A tyrosine on a helix, with asparagines a turn away and β-strands alongside, is the landmark of this site on a GST N-terminal domain-containing protein from Gammaproteobacteria. The binder is a 116-residue nanobody (VHH).

Target sequence: MLKEIISMFSEKFSKNDDNSETFIKDHYLYHYSSCPFCFRVSIGMKKLGINMEKRNIHEGTEYYNELKNGGGNTMVPCLRIDNNGESKWLYESADIMRYLENNFASND

Starting nanobody: QVQLVESGGGLVRTGGSLRLSCAASGSINGNYTTKWYRQAPGLQREWIATINIFGFTFYASSVEGRFTGSRENEETVYLYLNNLEPEDTAVYYCEVRDFETNARYWGQGTQVTVSS

All structures and binding effects here are computed, and none has been checked by experiment. Numbering is sequential along each chain, not an antibody scheme.

Initially, the nanobody's CDR2 lies against that tyrosine, target Y99, and the strands, while CDR1 and CDR3 meet the helix around target N102 and N103. Both chains have an N102, so watch which is meant. Each design is made from the best one so far, the working design, and compared with it.

With N102Q in the binder's CDR3, predicted binding stays about the same. The asparagine only grazes target E101 and N102, whereas the longer glutamine rests against target N102 and hydrogen-bonds to its backbone. Losses elsewhere may offset this: binder R104 releases the backbone of target S106, and binder W106 leaves target N107. The substitution is not kept.

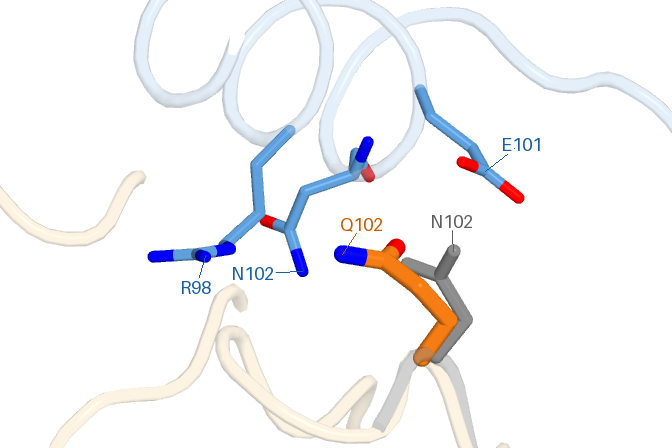
N102Q near target R98, E101 and N102, with the old binder overlaid on the new pose, the old side chain gray, the new one orange and target residues blue. Here and below, any dashes link polar atoms that lie close in one sampled model; only those that persist from model to model count as bonds in the text.

Basically, F99I in CDR3 pushes predicted binding sharply downward. The phenylalanine lies against target R98 and N102, and with isoleucine no reliable pose emerges. A flat ring may fit along those side chains better than a β-branched group does.

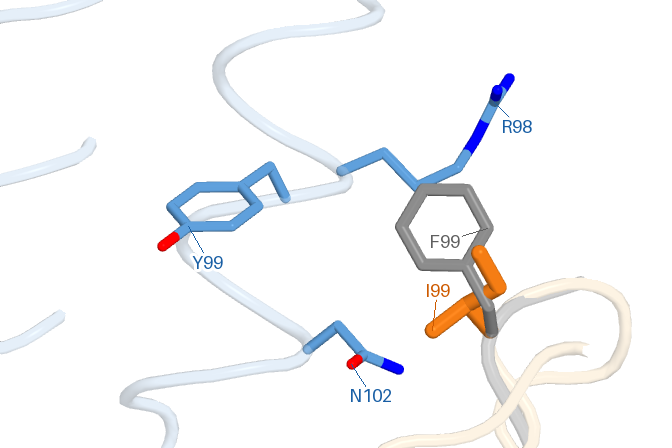
F99I overlaid on the earlier pose, beside target R98, Y99 and N102.

Here the binder carries K35E in CDR1, and it is predicted to fall far short of the working design. The lysine donates a hydrogen bond to the backbone of target N103. Glutamate cannot do that, and its charge probably suits the exposed carbonyls at the helix end poorly, though the variant has no dependable pose to inspect.

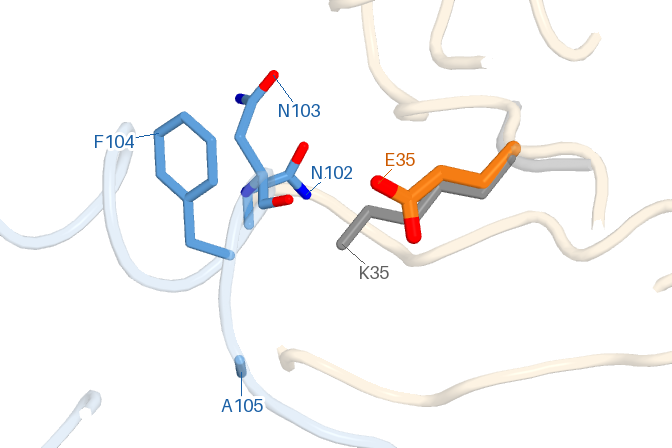
K35E on the earlier pose, with target N102, N103, F104 and A105.

Should the binder carry F54E in CDR2, its affinity is expected to fall steeply. Binder F54 sits against target L90, Y99 and K88, which offer plenty of hydrocarbon surface. The variant cannot be placed with confidence. Presumably the nearby lysine does not repay the cost of stripping water from a carboxylate there.

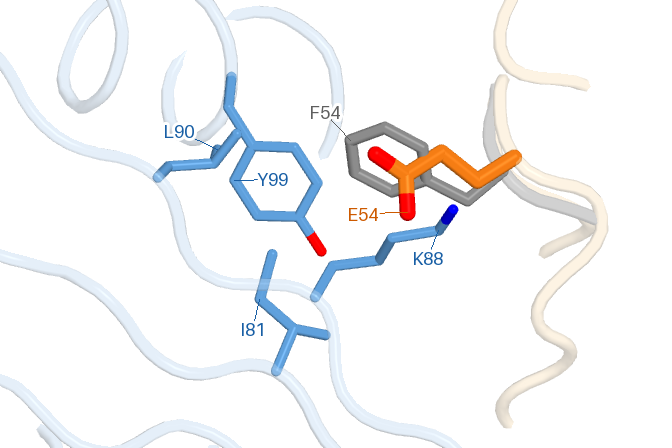
F54E on the earlier pose, among target I81, K88, L90 and Y99.

Predicted affinity for the F54W/F99K design stays about the same, so neither substitution is kept. Tryptophan retains the old ring's partners and adds target I81, while lysine only brushes target R98 and N102. Binder W47 and T50 gain contacts, but binder K35, N52 and R104 lose hydrogen bonds. A ring at binder position 99 is thus dispensable in this combination, although a gain from one substitution could be masking a loss from the other.

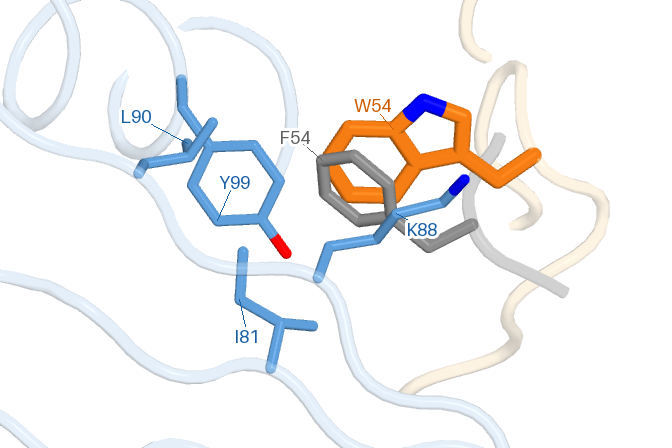
F54W with target I81, K88, L90 and Y99.

The modelled interaction between the target and the T33Y/R97K design suffers badly. Binder T33 in CDR1 hydrogen-bonds to target N102, and binder R97 in CDR3 engages both that residue and the backbone of target E101. No trustworthy pose remains. Tyrosine may crowd the helix, or lysine may fail to replace arginine's hydrogen bonding; this design cannot separate the two.

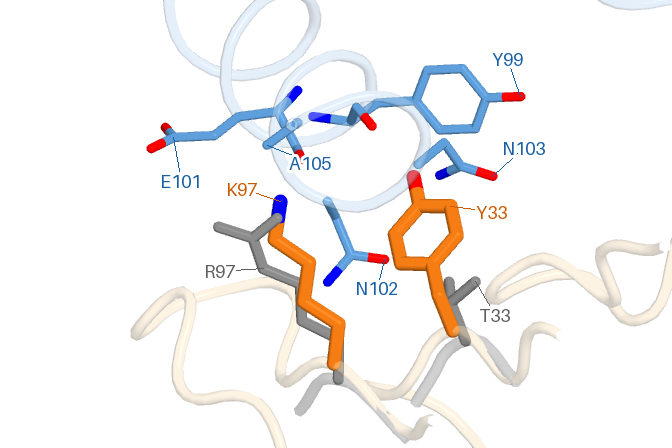
T33Y/R97K on the earlier pose, near target Y99, E101, N102 and N103.

With D98L in CDR3, predicted binding improves. This position hydrogen-bonds to target N102 through its backbone, so the bond survives the swap, and binder Y37 gains a hydrogen bond to target N107. The leucine makes no new target contact itself, which suggests an indirect benefit, perhaps from loop shape or the removal of a charge. D98L joins the working design.

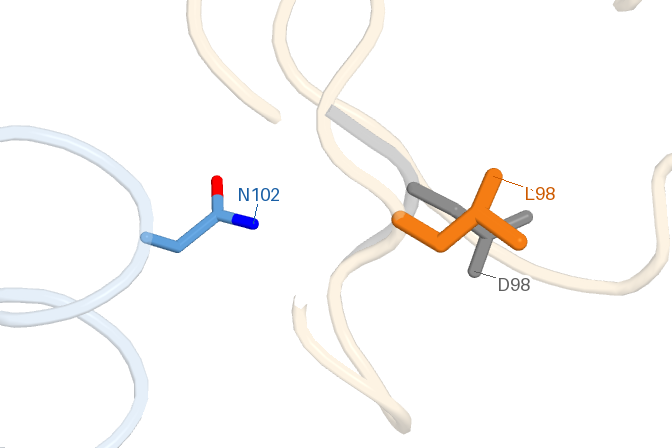
D98L beside target N102.

F54G pushes predicted binding a long way downward. Glycine removes the side chain that covers target K88, L90 and Y99, and the complex has no convincing pose. Read alongside the glutamate and tryptophan designs, this suggests that the patch needs a large, mostly nonpolar partner.

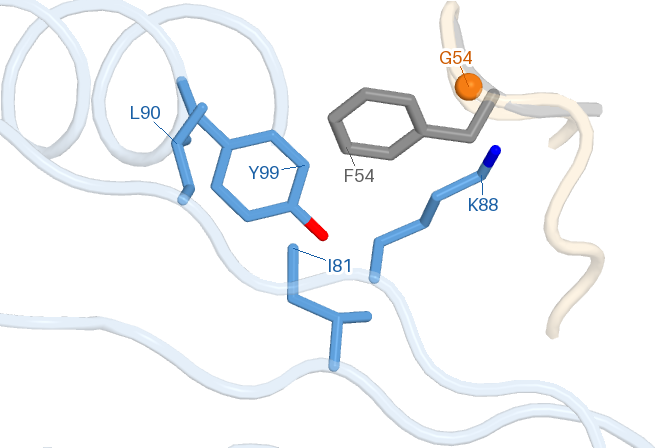
F54G on the earlier pose, facing target I81, K88, L90 and Y99.

Here the binder carries N52D in CDR2, and it is predicted to outperform the working design. Aspartate keeps the hydrogen bond to target Y99 and packs more closely against it, plausibly because a carboxylate is a strong acceptor for a tyrosine hydroxyl. Binder I53 now touches that tyrosine too, and binder T33 adds a hydrogen bond to target N103, while binder F99 leaves target N102. N52D is carried forward with D98L.

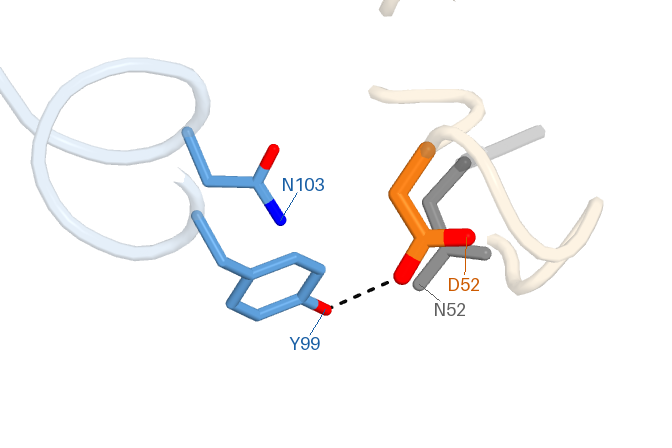
N52D with target Y99 and N103.

Should the binder carry F58L/R97V, its affinity is expected to drop heavily. The pose shifts, and binder position 58 in CDR2 trades target H27 and I81 for F104. Valine still touches target N102 but lacks the arginine's hydrogen bonds to target N102, A105 and N107. Binder T33, K35 and Y37 also lose hydrogen bonds, although K35 finds another. The thinner polar network is a plausible cause, but neither substitution is tested alone.

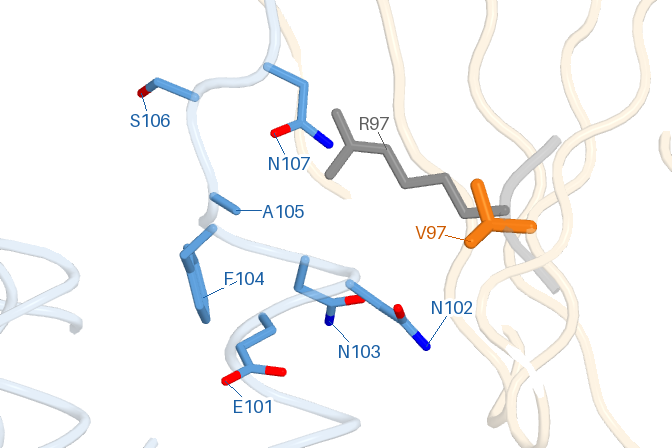
R97V along the target stretch from E101 to N107.

Predicted affinity for the T57H design goes down. This CDR2 position hydrogen-bonds to target N83 through its backbone with either side chain, and binder F54 even gains contact with target I81. The contacts do not explain the decline.

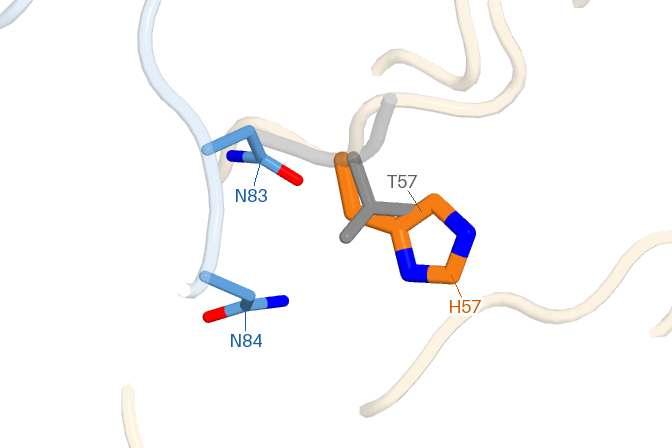
T57H beside target N83 and N84.

The modelled interaction with the N29S/T33S design is essentially unaffected, and these CDR1 substitutions are not kept. Binder position 29 has no consistent target contact either way. Serine at 33 retains a hydroxyl and the hydrogen bond to target N102, though not the one to N103. New packing by binder K35 and F99 may make up the difference.

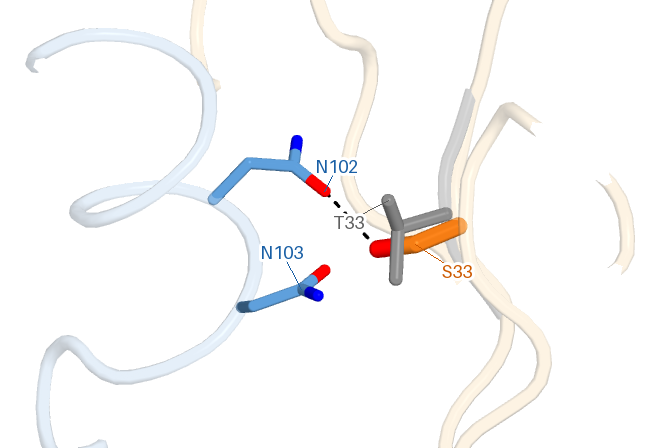
T33S with target N102 and N103.

With F56L/N102Q, predicted binding improves. In CDR2, the phenylalanine spreads over target I81, N83 and E86 through K88, whereas leucine keeps just I81 and N83. Binder position 102 exchanges a hydrogen bond to target E101 for packing against target R98.

The nanobody also repositions. Binder T33 loses its hydrogen bonds, binder K35 switches from the backbone of target N103 to that of N102, and binder K35 and W47 both reach target N107. Although N102Q was neutral earlier, the background differs now, so the credit belongs to the pair. Both enter the working design.

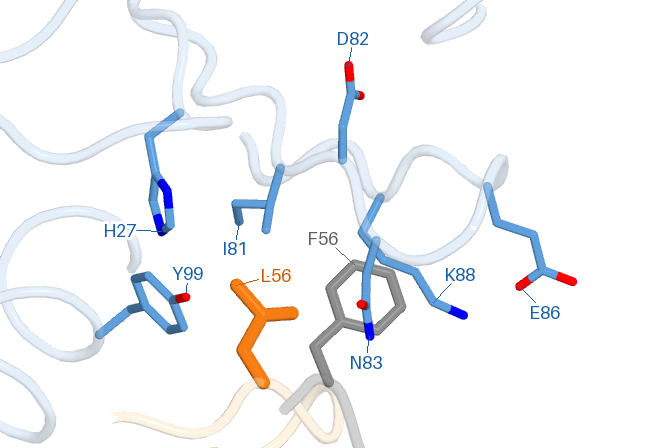
F56L near target I81, N83, E86 and K88.

Basically, the reversion Q102N pushes predicted binding downward. The shorter asparagine only skims target R98 and N102, and binder K35 and W47 lose their hold on target N107. This isolates a contribution from glutamine in the present background, probably because its extra methylene lets it reach the arginine in the shifted pose.

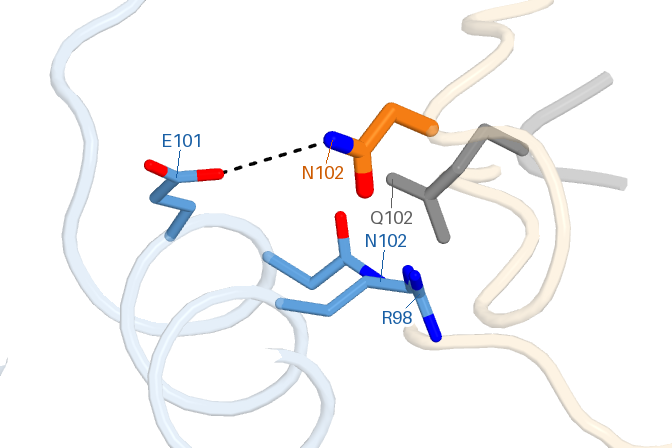
Q102N with target R98, E101 and N102.

Here the binder carries D52S, and it is predicted to underperform the working design by a wide margin. The aspartate now hydrogen-bonds to and nestles against both target Y99 and N103, which serine hardly reaches. New contacts from binder T50 and F54 do not compensate. With aspartate ahead of both asparagine and serine, charge and reach each seem to matter.

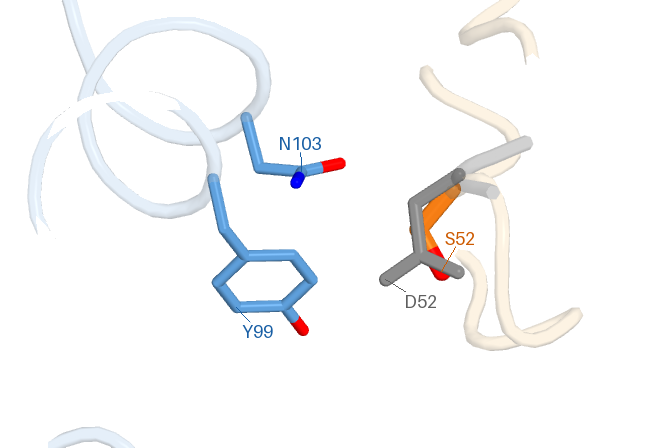
D52S facing target Y99 and N103.

Should the binder carry F58Y, its affinity is expected to fall sharply. Either ring lies against target F104, but with tyrosine the pose moves and binder K35 and W47 lose target N107. The added hydroxyl may be hard to accommodate without displacing the nanobody.

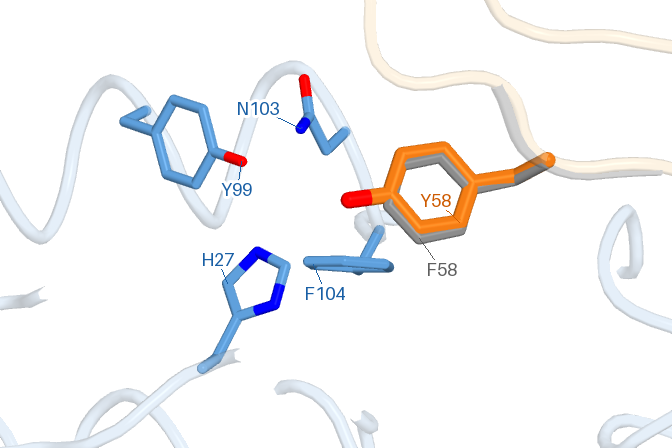
F58Y with target H27, Y99, N103 and F104, the old binder overlaid on the new pose.

Predicted affinity for the F54Y/F58L design goes far down. In the working design, binder F54 contacts target I81, K88 and Y99, and binder F58 contacts target F104; the variant yields no reliable pose. Burying a hydroxyl at 54 or losing the ring at 58 could be responsible. Both designs containing F58L fare poorly, but each includes another substitution.

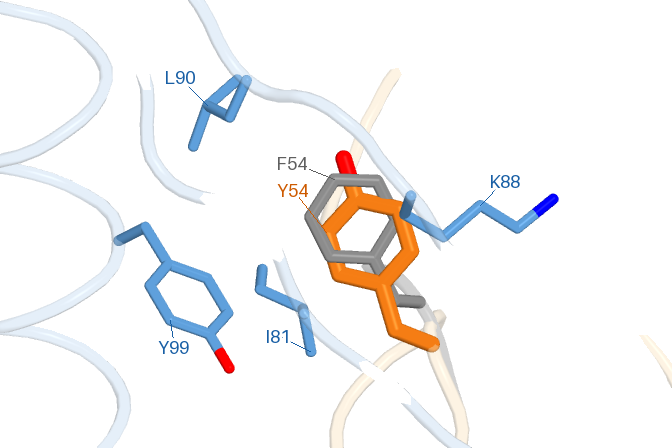
F54Y among target I81, K88, L90 and Y99.

The modelled interaction with the F54Q/G55Y design suffers severely. Glutamine replaces the ring facing target I81, K88 and Y99 with a polar amide, while tyrosine adds bulk where the binder's glycine only just meets target N83. With no dependable pose, lost packing, crowding and a strained CDR2 turn all remain possible explanations.

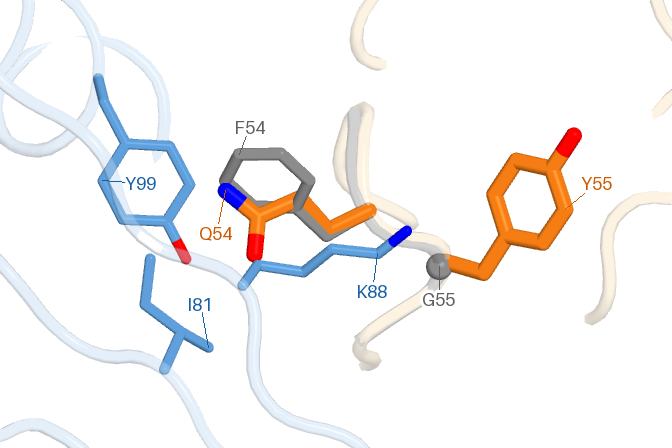
F54Q/G55Y on the earlier pose, with target I81, K88 and Y99.

The best design overall is N52D/F56L/D98L/N102Q. It is predicted to bind far better than the starting nanobody, and its interface is modelled with confidence.

Final sequence: QVQLVESGGGLVRTGGSLRLSCAASGSINGNYTTKWYRQAPGLQREWIATIDIFGLTFYASSVEGRFTGSRENEETVYLYLNNLEPEDTAVYYCEVRLFETQARYWGQGTQVTVSS

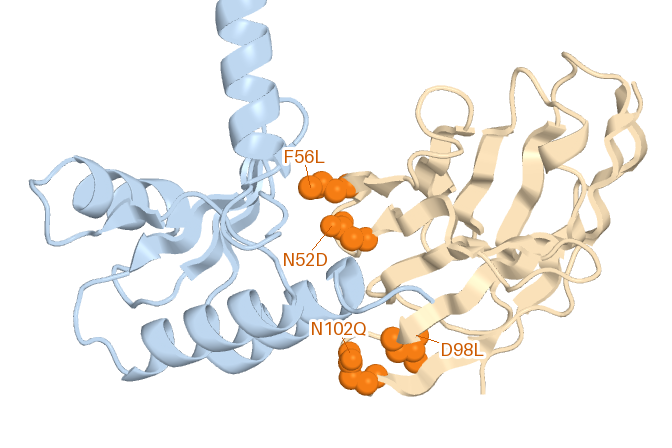
The whole final complex, with the target pale blue, the binder pale orange and side chains that differ from the start as orange spheres.

For this target, the predictions favor surrounding its Y99 with both polar and nonpolar partners. Aspartate at binder position 52 hydrogen-bonds to target Y99 and N103, while binder I53 and F54 pack against the tyrosine. Phenylalanine is the safest choice at binder 54, with tryptophan tolerated in one combination. It is also favored at binder 58, against target F104, and at binder 99, along target D95, R98 and Y99.

Around that core, the predictions favor lysine at binder 35 for the helix-end backbone and target N107, leucine over aspartate at binder 98, and leucine at binder 56 together with a glutamine at 102 that reaches target R98.

On the binder, they argue against glutamate at 35 or 54, glycine at 54, serine at 52, histidine at 57, tyrosine at 58 and isoleucine at 99. Replacing binder R97 also looks risky, though that evidence comes only from paired substitutions. A neutral substitution can be worth revisiting once the rest of the interface has changed, as N102Q shows.